The target is the bacterial transcriptional activator HlyU.

Target sequence: MSILKKLFGGGGTRGGNGASPPMTVVAEQVIDGVKVEAAPMPEGSGQYRLCALLSKEIGGEVKTHKLIRADVFPSRDDAVEAAFRKARRVIEEQGDALFR

Starting minibinder: SIKKEILKEIKKVLRELVPGFNENLPVSFKEVVNSKWVKQAFEITESKLSDGGFTESRILDFAEDVRKIVRRFKLSKKDARIVLDIVEAILNQ

Predicted complex (target, then binder):
């Protein structure tokens, strides 16, 4: 259930149940036991926004965290590099708390 | 509380960047519900706030994301008030 649906009370033309466009994973690294899949989001005009999916097996279960930022880059490769750099920082700062 | 600290930082950003911003301004979401910036504000806020684990550094990073949205989309005082509502709604989720 999207929280925007709660806020707007159905006054918009919102469709869907929380399904978003498929993420396009273009690169992958493992950082301190966390799988980081860089999936920059197109912003138009050849620009890409920072986005990655972080995942780790904890207690026999795969847990995930979507890392989405406002940062926009002039190429997909720049966004990928930035995604890995930011992911490393948040993994170092939060550890497994990232997946709660 | 961490929720109050987050809201304090976001209000500070909005007051600094948006002339006439007032956290008590009455607004309606219907005019902007399908806007690109509303979707981005929601996505970023949900990513930062819904998974727990906050430090001062993460609050400041979030404030910087909000600053980028305000500047990129040239948000009016009315739009900025809606950003604050989005943050509040996710915090109370």
């Amino acid at each position: 259930m999207s929280i925007l649906k709660k806020l707007f009370g159905g006054g918009g033309t919102r469709g869907g149940n929380g399904a978003s466009p498929p993420m396009t994973v273009v690169a992958e690294q493992v950082i301190d036991g966390v799988k980081v899949e860089a999936a920059p989001m197109p912003e138009g005009s050849g620009q890409y926004r920072l986005c990655a999916l972080l995942s780790k097996e904890i207690g026999g279960e795969v847990k995930t965290h979507k890392l989405i930022r406002a940062d926009v880059f002039p190429s997909r490769d720049d966004a990928v590099e930035a995604a890995f750099r930011k992911a490393r920082r948040v993994i170092e700062e939060q550890g497994d708390a990232l997946f709660r | 509380s961490i929720k109050k600290e987050i809201l304090k930082e976001i209000k500070k950003v909005l007051r600094e960047l948006v002339p006439g911003f007032n956290e008590n301004l009455p607004v309606s979401f219907k005019e902007v519900v399908n806007s690109k910036w509303v979707k981005q504000a929601f996505e970023i806020t949900e990513s930062k706030l819904s998974d727990g684990g906050f430090t001062e550094s993460r609050i400041l990073d979030f404030a910087e994301d909000v600053r980028k949205i305000v500047r990129r989309f040239k948000l009016s005082k009315k739009d900025a008030r809606i950003v604050l509502d989005i943050v509040e709604a996710i915090l109370n989720q």

Every structure and binding outcome described here is a computed prediction, not a measurement.

## Round 1: R72K

Binder R72, on helix 3, hydrogen-bonds to the backbone of target A70 and rests against target V72. With R72K, predicted association is strongly disfavored relative to the starting design, which remains the running best. No reliable binding geometry emerges. Lysine keeps the charge, so arginine's reach and hydrogen-bonding head probably matter.

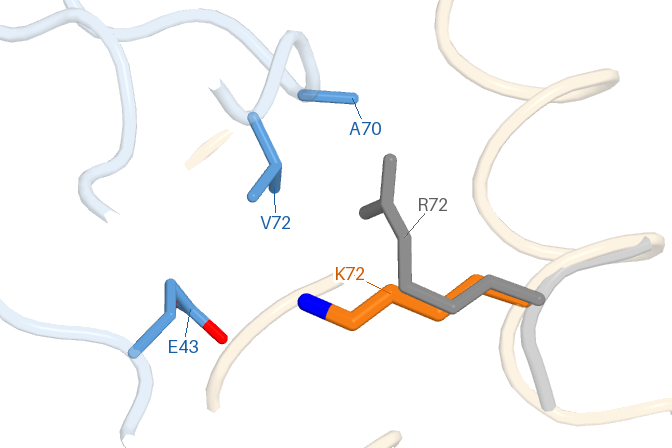
R72K overlaid on the earlier pose, with the old side chain gray, the new one orange and target E43, A70 and V72 blue. Dashes in these pictures mark polar contacts in a single prediction; the text counts only contacts that most of the models share.

## Round 2: E43L and D61Y

Binder E43, on helix 2, forms a salt bridge with target R49 and touches target I68; binder D61, on helix 3, pairs with target K86. For E43L with D61Y, the predicted result is a loss in binding. The variant cannot be placed with confidence. Both swaps remove a salt-bridging acid, and either could be responsible.

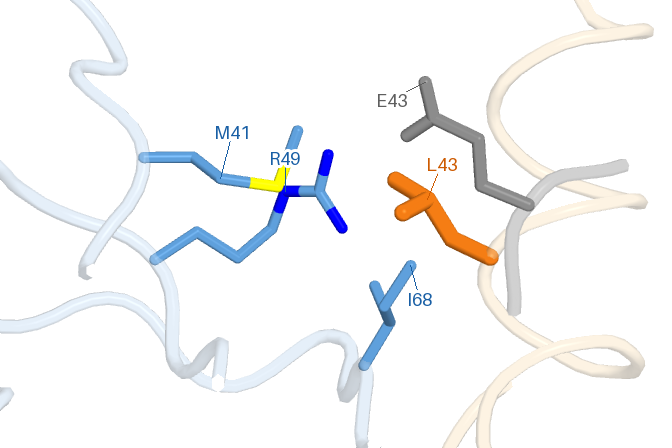
E43L overlaid on the earlier pose, near target M41, R49 and I68.

## Round 3: I44W and K68H

Binder I44, on helix 2, lies against target R69 and A70; binder K68, on helix 3, touches target A70 and pairs with target D71. After I44W and K68H, predicted affinity is much lower. The binder's position becomes uncertain, perhaps through crowding by tryptophan, loss of lysine's charge, or both.

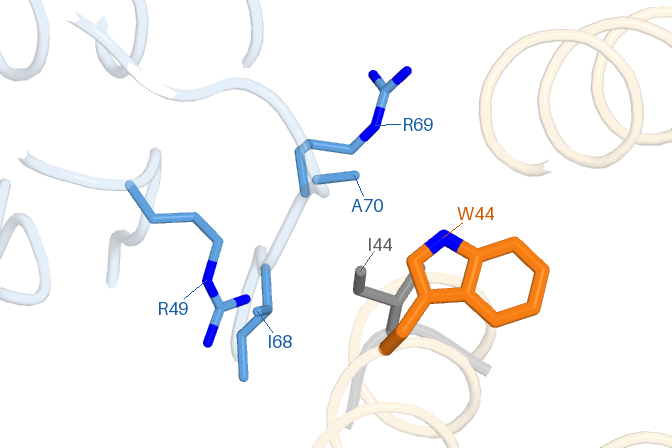
I44W overlaid on the earlier pose, near target R49, I68, R69 and A70.

## Round 4: D51E

Binder D51, in the loop after helix 2, touches target H65. With D51E, predicted association is strongly favored, and this variant becomes the running best.

E51 hydrogen-bonds to target H65, contacts target L98 and forms a salt bridge with target R69. One extra methylene apparently brings the carboxylate within reach of new partners. Nearby, binder K48 and D65 give up contacts with target R69, the backbone of binder G52 bonds to target Q94, and binder R58 trades its bond to Q94 for a salt bridge with target E93.

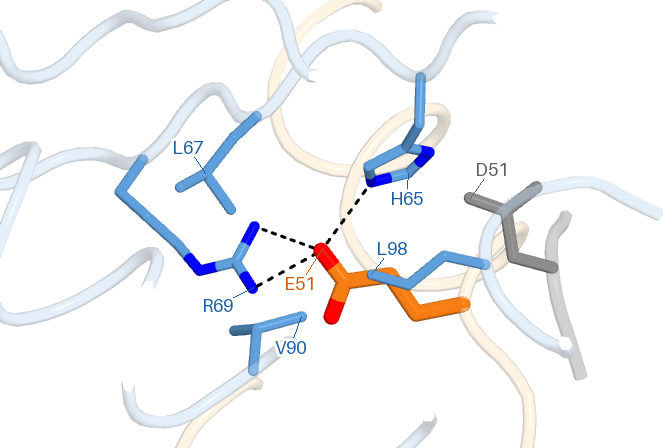
D51E in the new pose, among target H65, L67, R69, V90 and L98.

## Round 5: V33L and S57R

Binder loop residue V33 touches target L7, while S57, on helix 3, has no lasting target contact. For V33L with S57R, the predicted result is a large loss relative to the running best. There is no dependable model of the complex, and this round alone cannot separate the swaps.

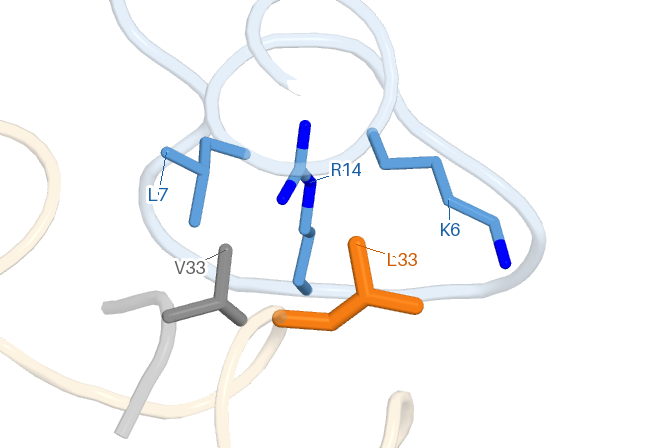
V33L overlaid on the earlier pose, near target K6, L7 and R14.

## Round 6: S57R

Binder S57, without a regular target partner, now changes alone. After S57R, predicted affinity is much lower. This swap is enough to leave the binding geometry unresolved, although the contacts do not explain why.

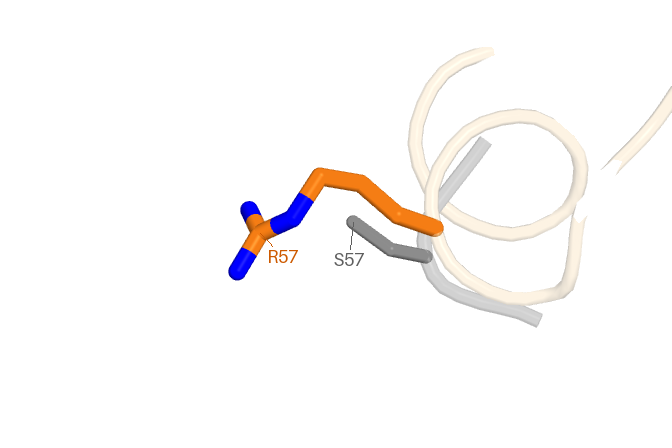
S57R overlaid on the earlier pose, with no target residue close enough to draw.

## Round 7: G53I and S57R

Binder loop residue G53 only grazes target Q94, and S57 has no steady partner. For the binder carrying G53I and S57R, predicted association is strongly disfavored. Again no trustworthy placement emerges. Since S57R alone causes a large loss, little can be inferred about the isoleucine.

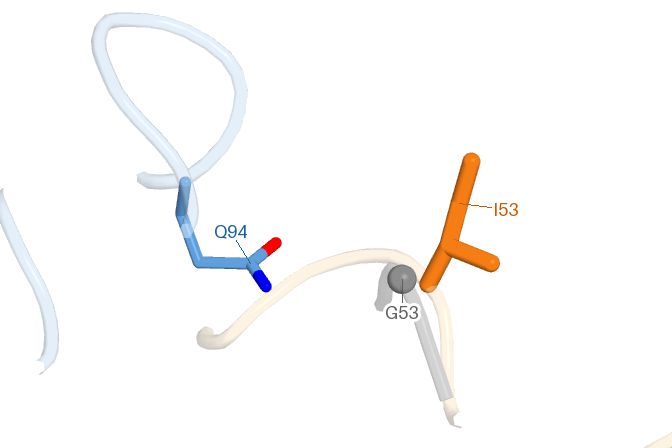
G53I overlaid on the earlier pose, beside target Q94.

## Round 8: K68T and R72I

Binder K68 and R72 together hold the target loop at A70, D71 and V72. For K68T with R72I, the computed result is a large loss in binding. The new contacts are uncertain, but these short, branched side chains probably cannot replace lysine's salt bridge or arginine's bond to the target backbone.

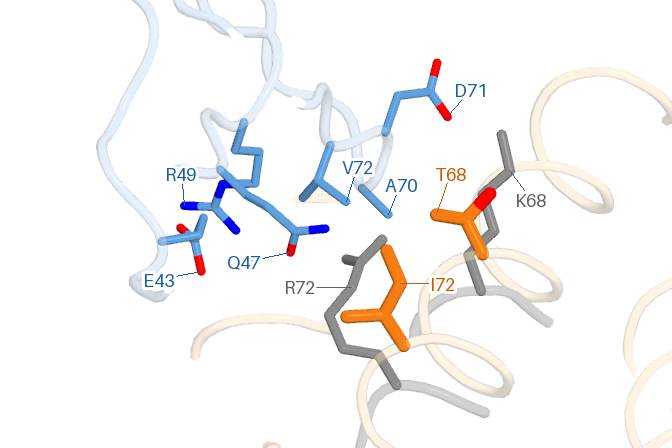
R72I and K68T with target E43, Q47, R49, A70, D71 and V72.

## Round 9: V33Y and Q40R

Binder V33 contacts target L7; binder Q40, on helix 2, hydrogen-bonds to target E43 and lies against target R49. After V33Y and Q40R, predicted affinity is much lower. The complex takes no well-defined form. Tyrosine may be too bulky, or the new arginine may repel target R49.

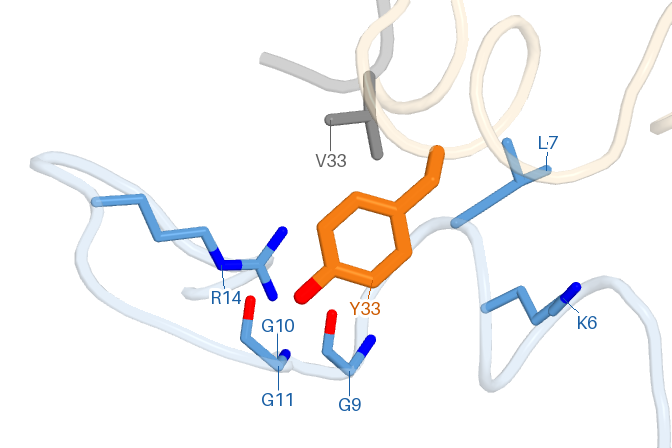
V33Y overlaid on the earlier pose, near target K6, L7, G9 to G11 and R14.

## Round 10: K68V

Binder K68 touches target A70 and pairs its charge with target D71. With K68V, predicted association is strongly disfavored relative to the running best. Valine still touches A70, but the salt bridge disappears, as does packing of binder I44 and D65 against target I68 and A70, respectively. New contacts elsewhere do not compensate, suggesting that this position needs a long, positive side chain.

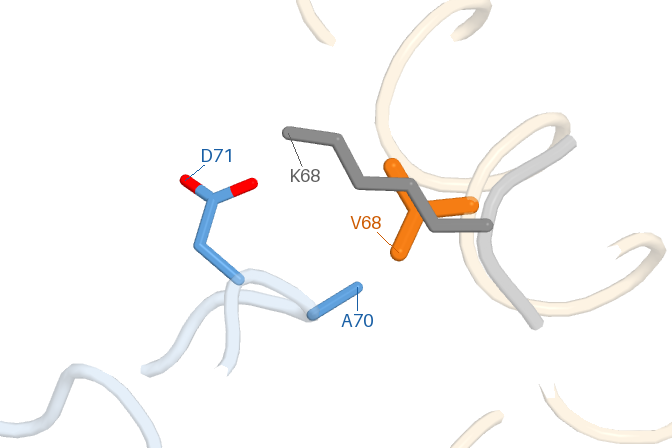
K68V beside target A70 and D71.

## Round 11: S35E and K48Y

Binder loop residue S35 has no lasting target contact, while K48, on helix 2, holds its positive charge near target R69. For S35E with K48Y, the predicted result is a gain in binding, and both swaps join the running best.

E35 also lacks a partner, but Y48 lies against target R69 and hydrogen-bonds to it. Exchanging repulsion for attraction is the likely explanation, although a contribution from S35E cannot be excluded.

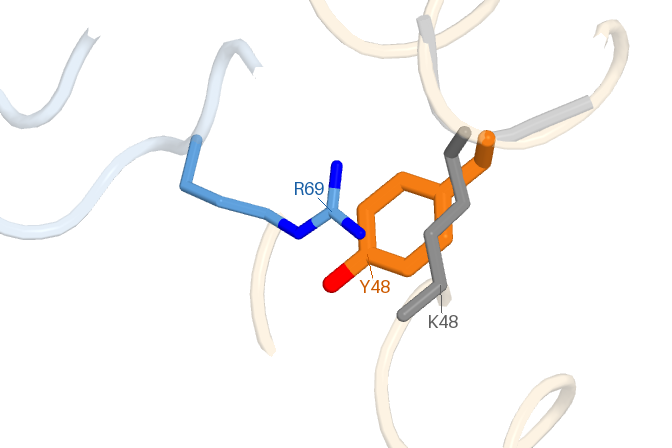
K48Y beside target R69.

## Round 12: G52L and K68Y

The backbone of binder loop residue G52 bonds to target Q94, and binder K68 engages target A70 and D71. After G52L and K68Y, predicted affinity is lower.

L52 touches target A97 and R100 and makes a backbone hydrogen bond with A97. Y68 rests on target A70 and D71 and bonds to the backbone of target V72. However, the D71 salt bridge is gone, and binder R72 leaves the A70 backbone for target E43. These losses may outweigh the added contacts.

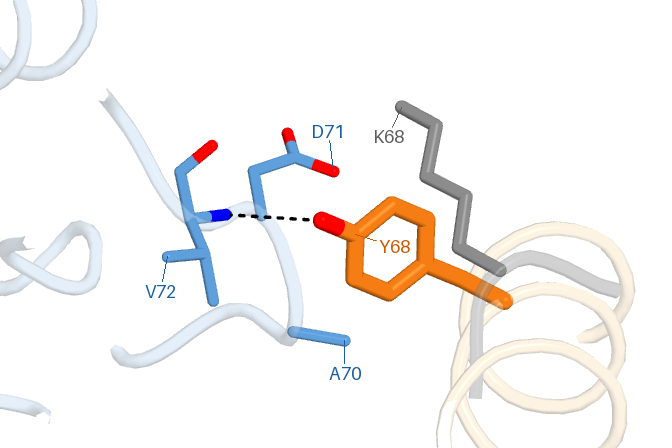
K68Y beside target A70, D71 and V72.

## Round 13: D65L

Binder D65, on helix 3, touches target A70 and hydrogen-bonds to its backbone, despite sitting near the like charge of target D71. With D65L, predicted association is strongly disfavored.

Leucine merely brushes target R69 and A70. Binder E43 and I44 lose contact with target I68, and binder Y48 loses its bond to R69. The backbone hydrogen bond seems to be worth more than relief from charge repulsion.

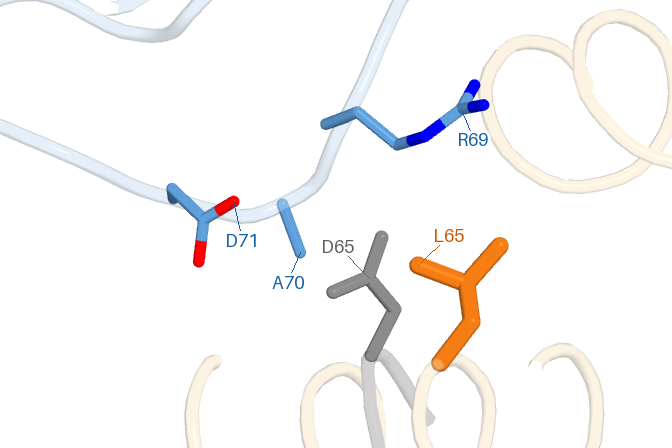
D65L near target R69, A70 and D71.

## Round 14: Y48F

Binder Y48 both leans on target R69 and hydrogen-bonds to it. For Y48F, the predicted result is a loss relative to the running best. Phenylalanine keeps no persistent target contact, and binder S47 also loses a bond to R69. Only the hydroxyl has been removed, so it probably holds the ring against the arginine.

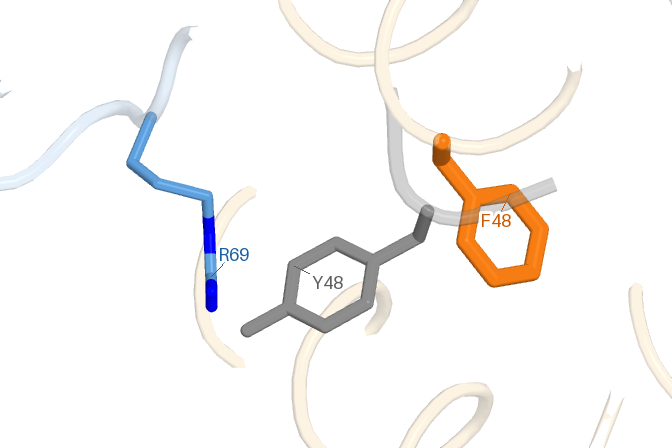
Y48F beside target R69.

## Round 15: Q40W

Binder Q40 bonds to target E43 and touches target R49. After Q40W, predicted affinity is about the same, and the swap is not kept. Tryptophan spreads over target E43, R49, A70 and V72, but binder D65 and R72 both lose their bonds to the A70 backbone. Broader packing and lost hydrogen bonds appear to cancel.

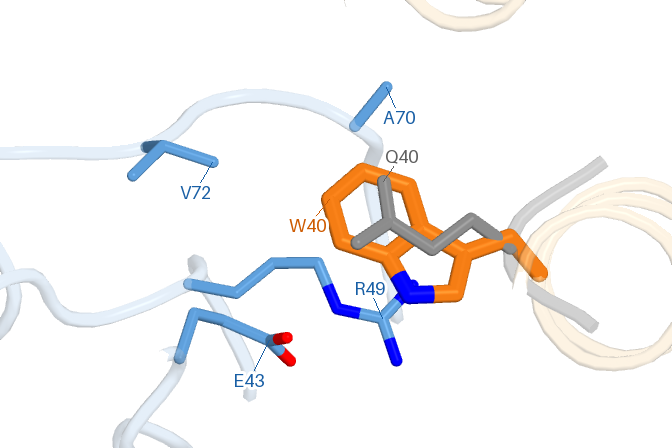
Q40W among target E43, R49, A70 and V72.

## Round 16: G53I and R58F

Binder G53 scarcely reaches target Q94, while R58, on helix 3, now sits near the like charge of target R69. With G53I and R58F, predicted association is favored, and this variant becomes the running best.

I53 rests against target Q94 and A97 and bonds to Q94 through its backbone. Binder E51 also gains contact with Q94, which F58 only skims. Better loop packing, reduced repulsion or both may account for the gain.

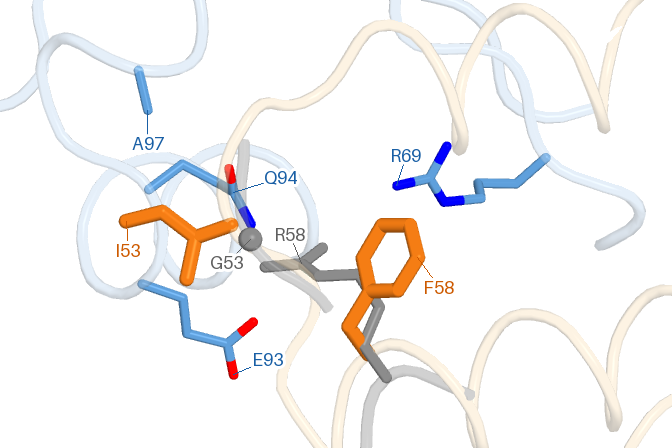
G53I and R58F with target R69, E93, Q94 and A97.

## Round 17: F42Q

Binder F42, on helix 2, contacts L4 and F8 of the target's N-terminal helix. For F42Q, the predicted result is rough parity with the running best, which stays unchanged. Glutamine retains the F8 contact and binder F29 picks up target L7, so an aromatic ring seems dispensable at position 42.

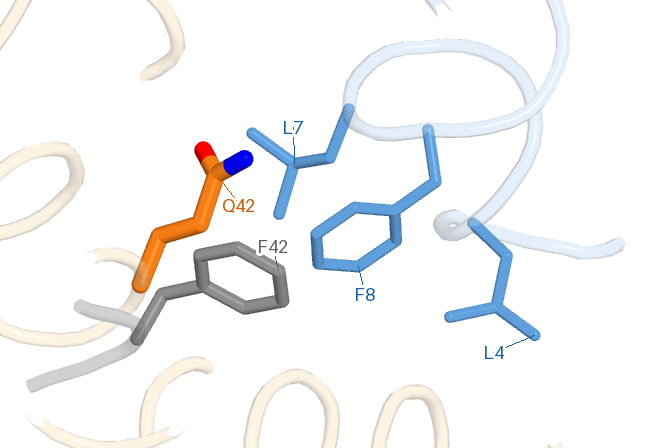
F42Q near target L4, L7 and F8.

## Round 18: F29M and N34Q

Binder loop residue F29 touches target I3, while N34, also in a loop, has no regular partner. After F29M and N34Q, predicted affinity is essentially the same, and neither swap is kept. M29 contacts target L4 and Q34 remains unengaged. One hydrophobic contact apparently substitutes for another.

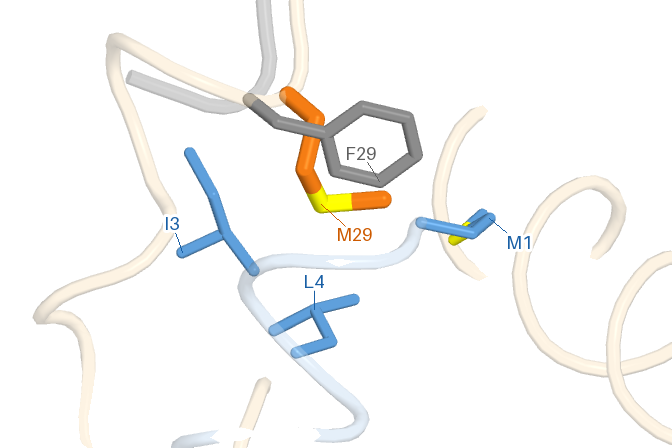
F29M near target M1, I3 and L4.

## Round 19: F29V and F42I

Binder F29 meets target I3, and binder F42 meets target L4 and F8. With F29V and F42I, predicted association is on par with the running best, which is retained. V29 just brushes target L7, while I42 keeps the L4 contact. This patch seems tolerant of smaller side chains.

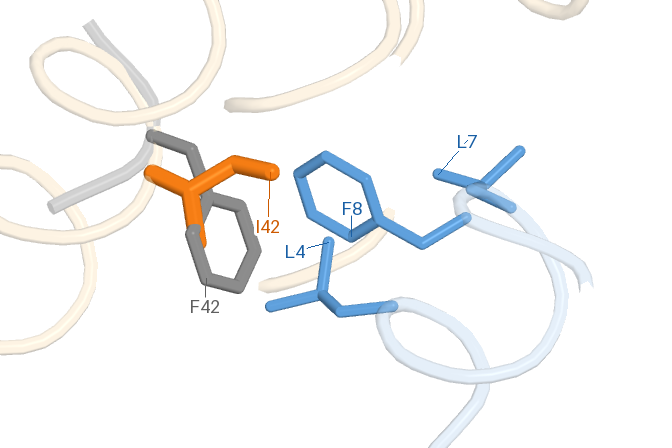
F42I near target L4, L7 and F8.

## The resulting design

The overall best is the design from round 16, carrying S35E, K48Y, D51E, G53I and R58F. It is predicted to bind far better than the start, with a confidently modelled interface.

Final sequence: SIKKEILKEIKKVLRELVPGFNENLPVSFKEVVNEKWVKQAFEITESYLSEGIFTESFILDFAEDVRKIVRRFKLSKKDARIVLDIVEAILNQ

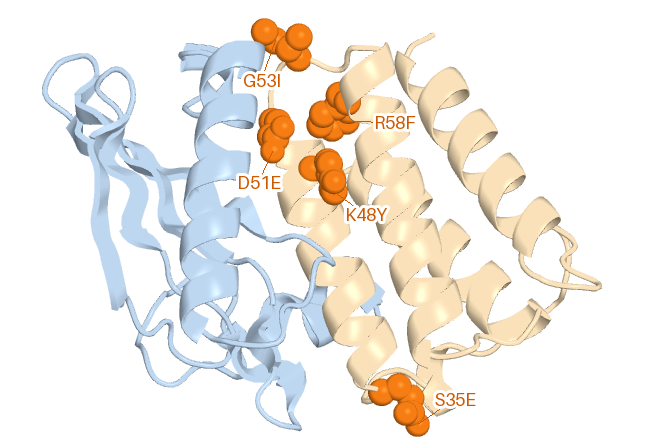
The final complex, with the target pale blue, the binder pale orange and side chains that differ from the start as orange spheres.

## What HlyU wants from a binder

The predictions favor precise polar recognition of the target loop from R69 to V72. On binder helix 3, that means aspartate at 65 and arginine at 72 to bond to the backbone of target A70, and lysine at 68 to pair with target D71. Target R69 is best met by glutamate at binder position 51 and tyrosine at 48, where length and a hydroxyl, respectively, appear decisive. Binder I53 and F58 are favored as a pair.

Along helix 2, the modelled interface retains binder E43 against target R49, hydrophobic I44 against target I68 to A70, S47 bonded to the target backbone, and K36 paired with target E43, though none is tested alone. Binder positions 29 and 42 tolerate several side chains.

The predictions argue against arginine at binder position 57, against trading the polar anchors at 65, 68 and 72 for hydrophobic contact, and probably against positive charge beside target R69. Even conservative swaps call for care, since both R72K and Y48F lower predicted affinity.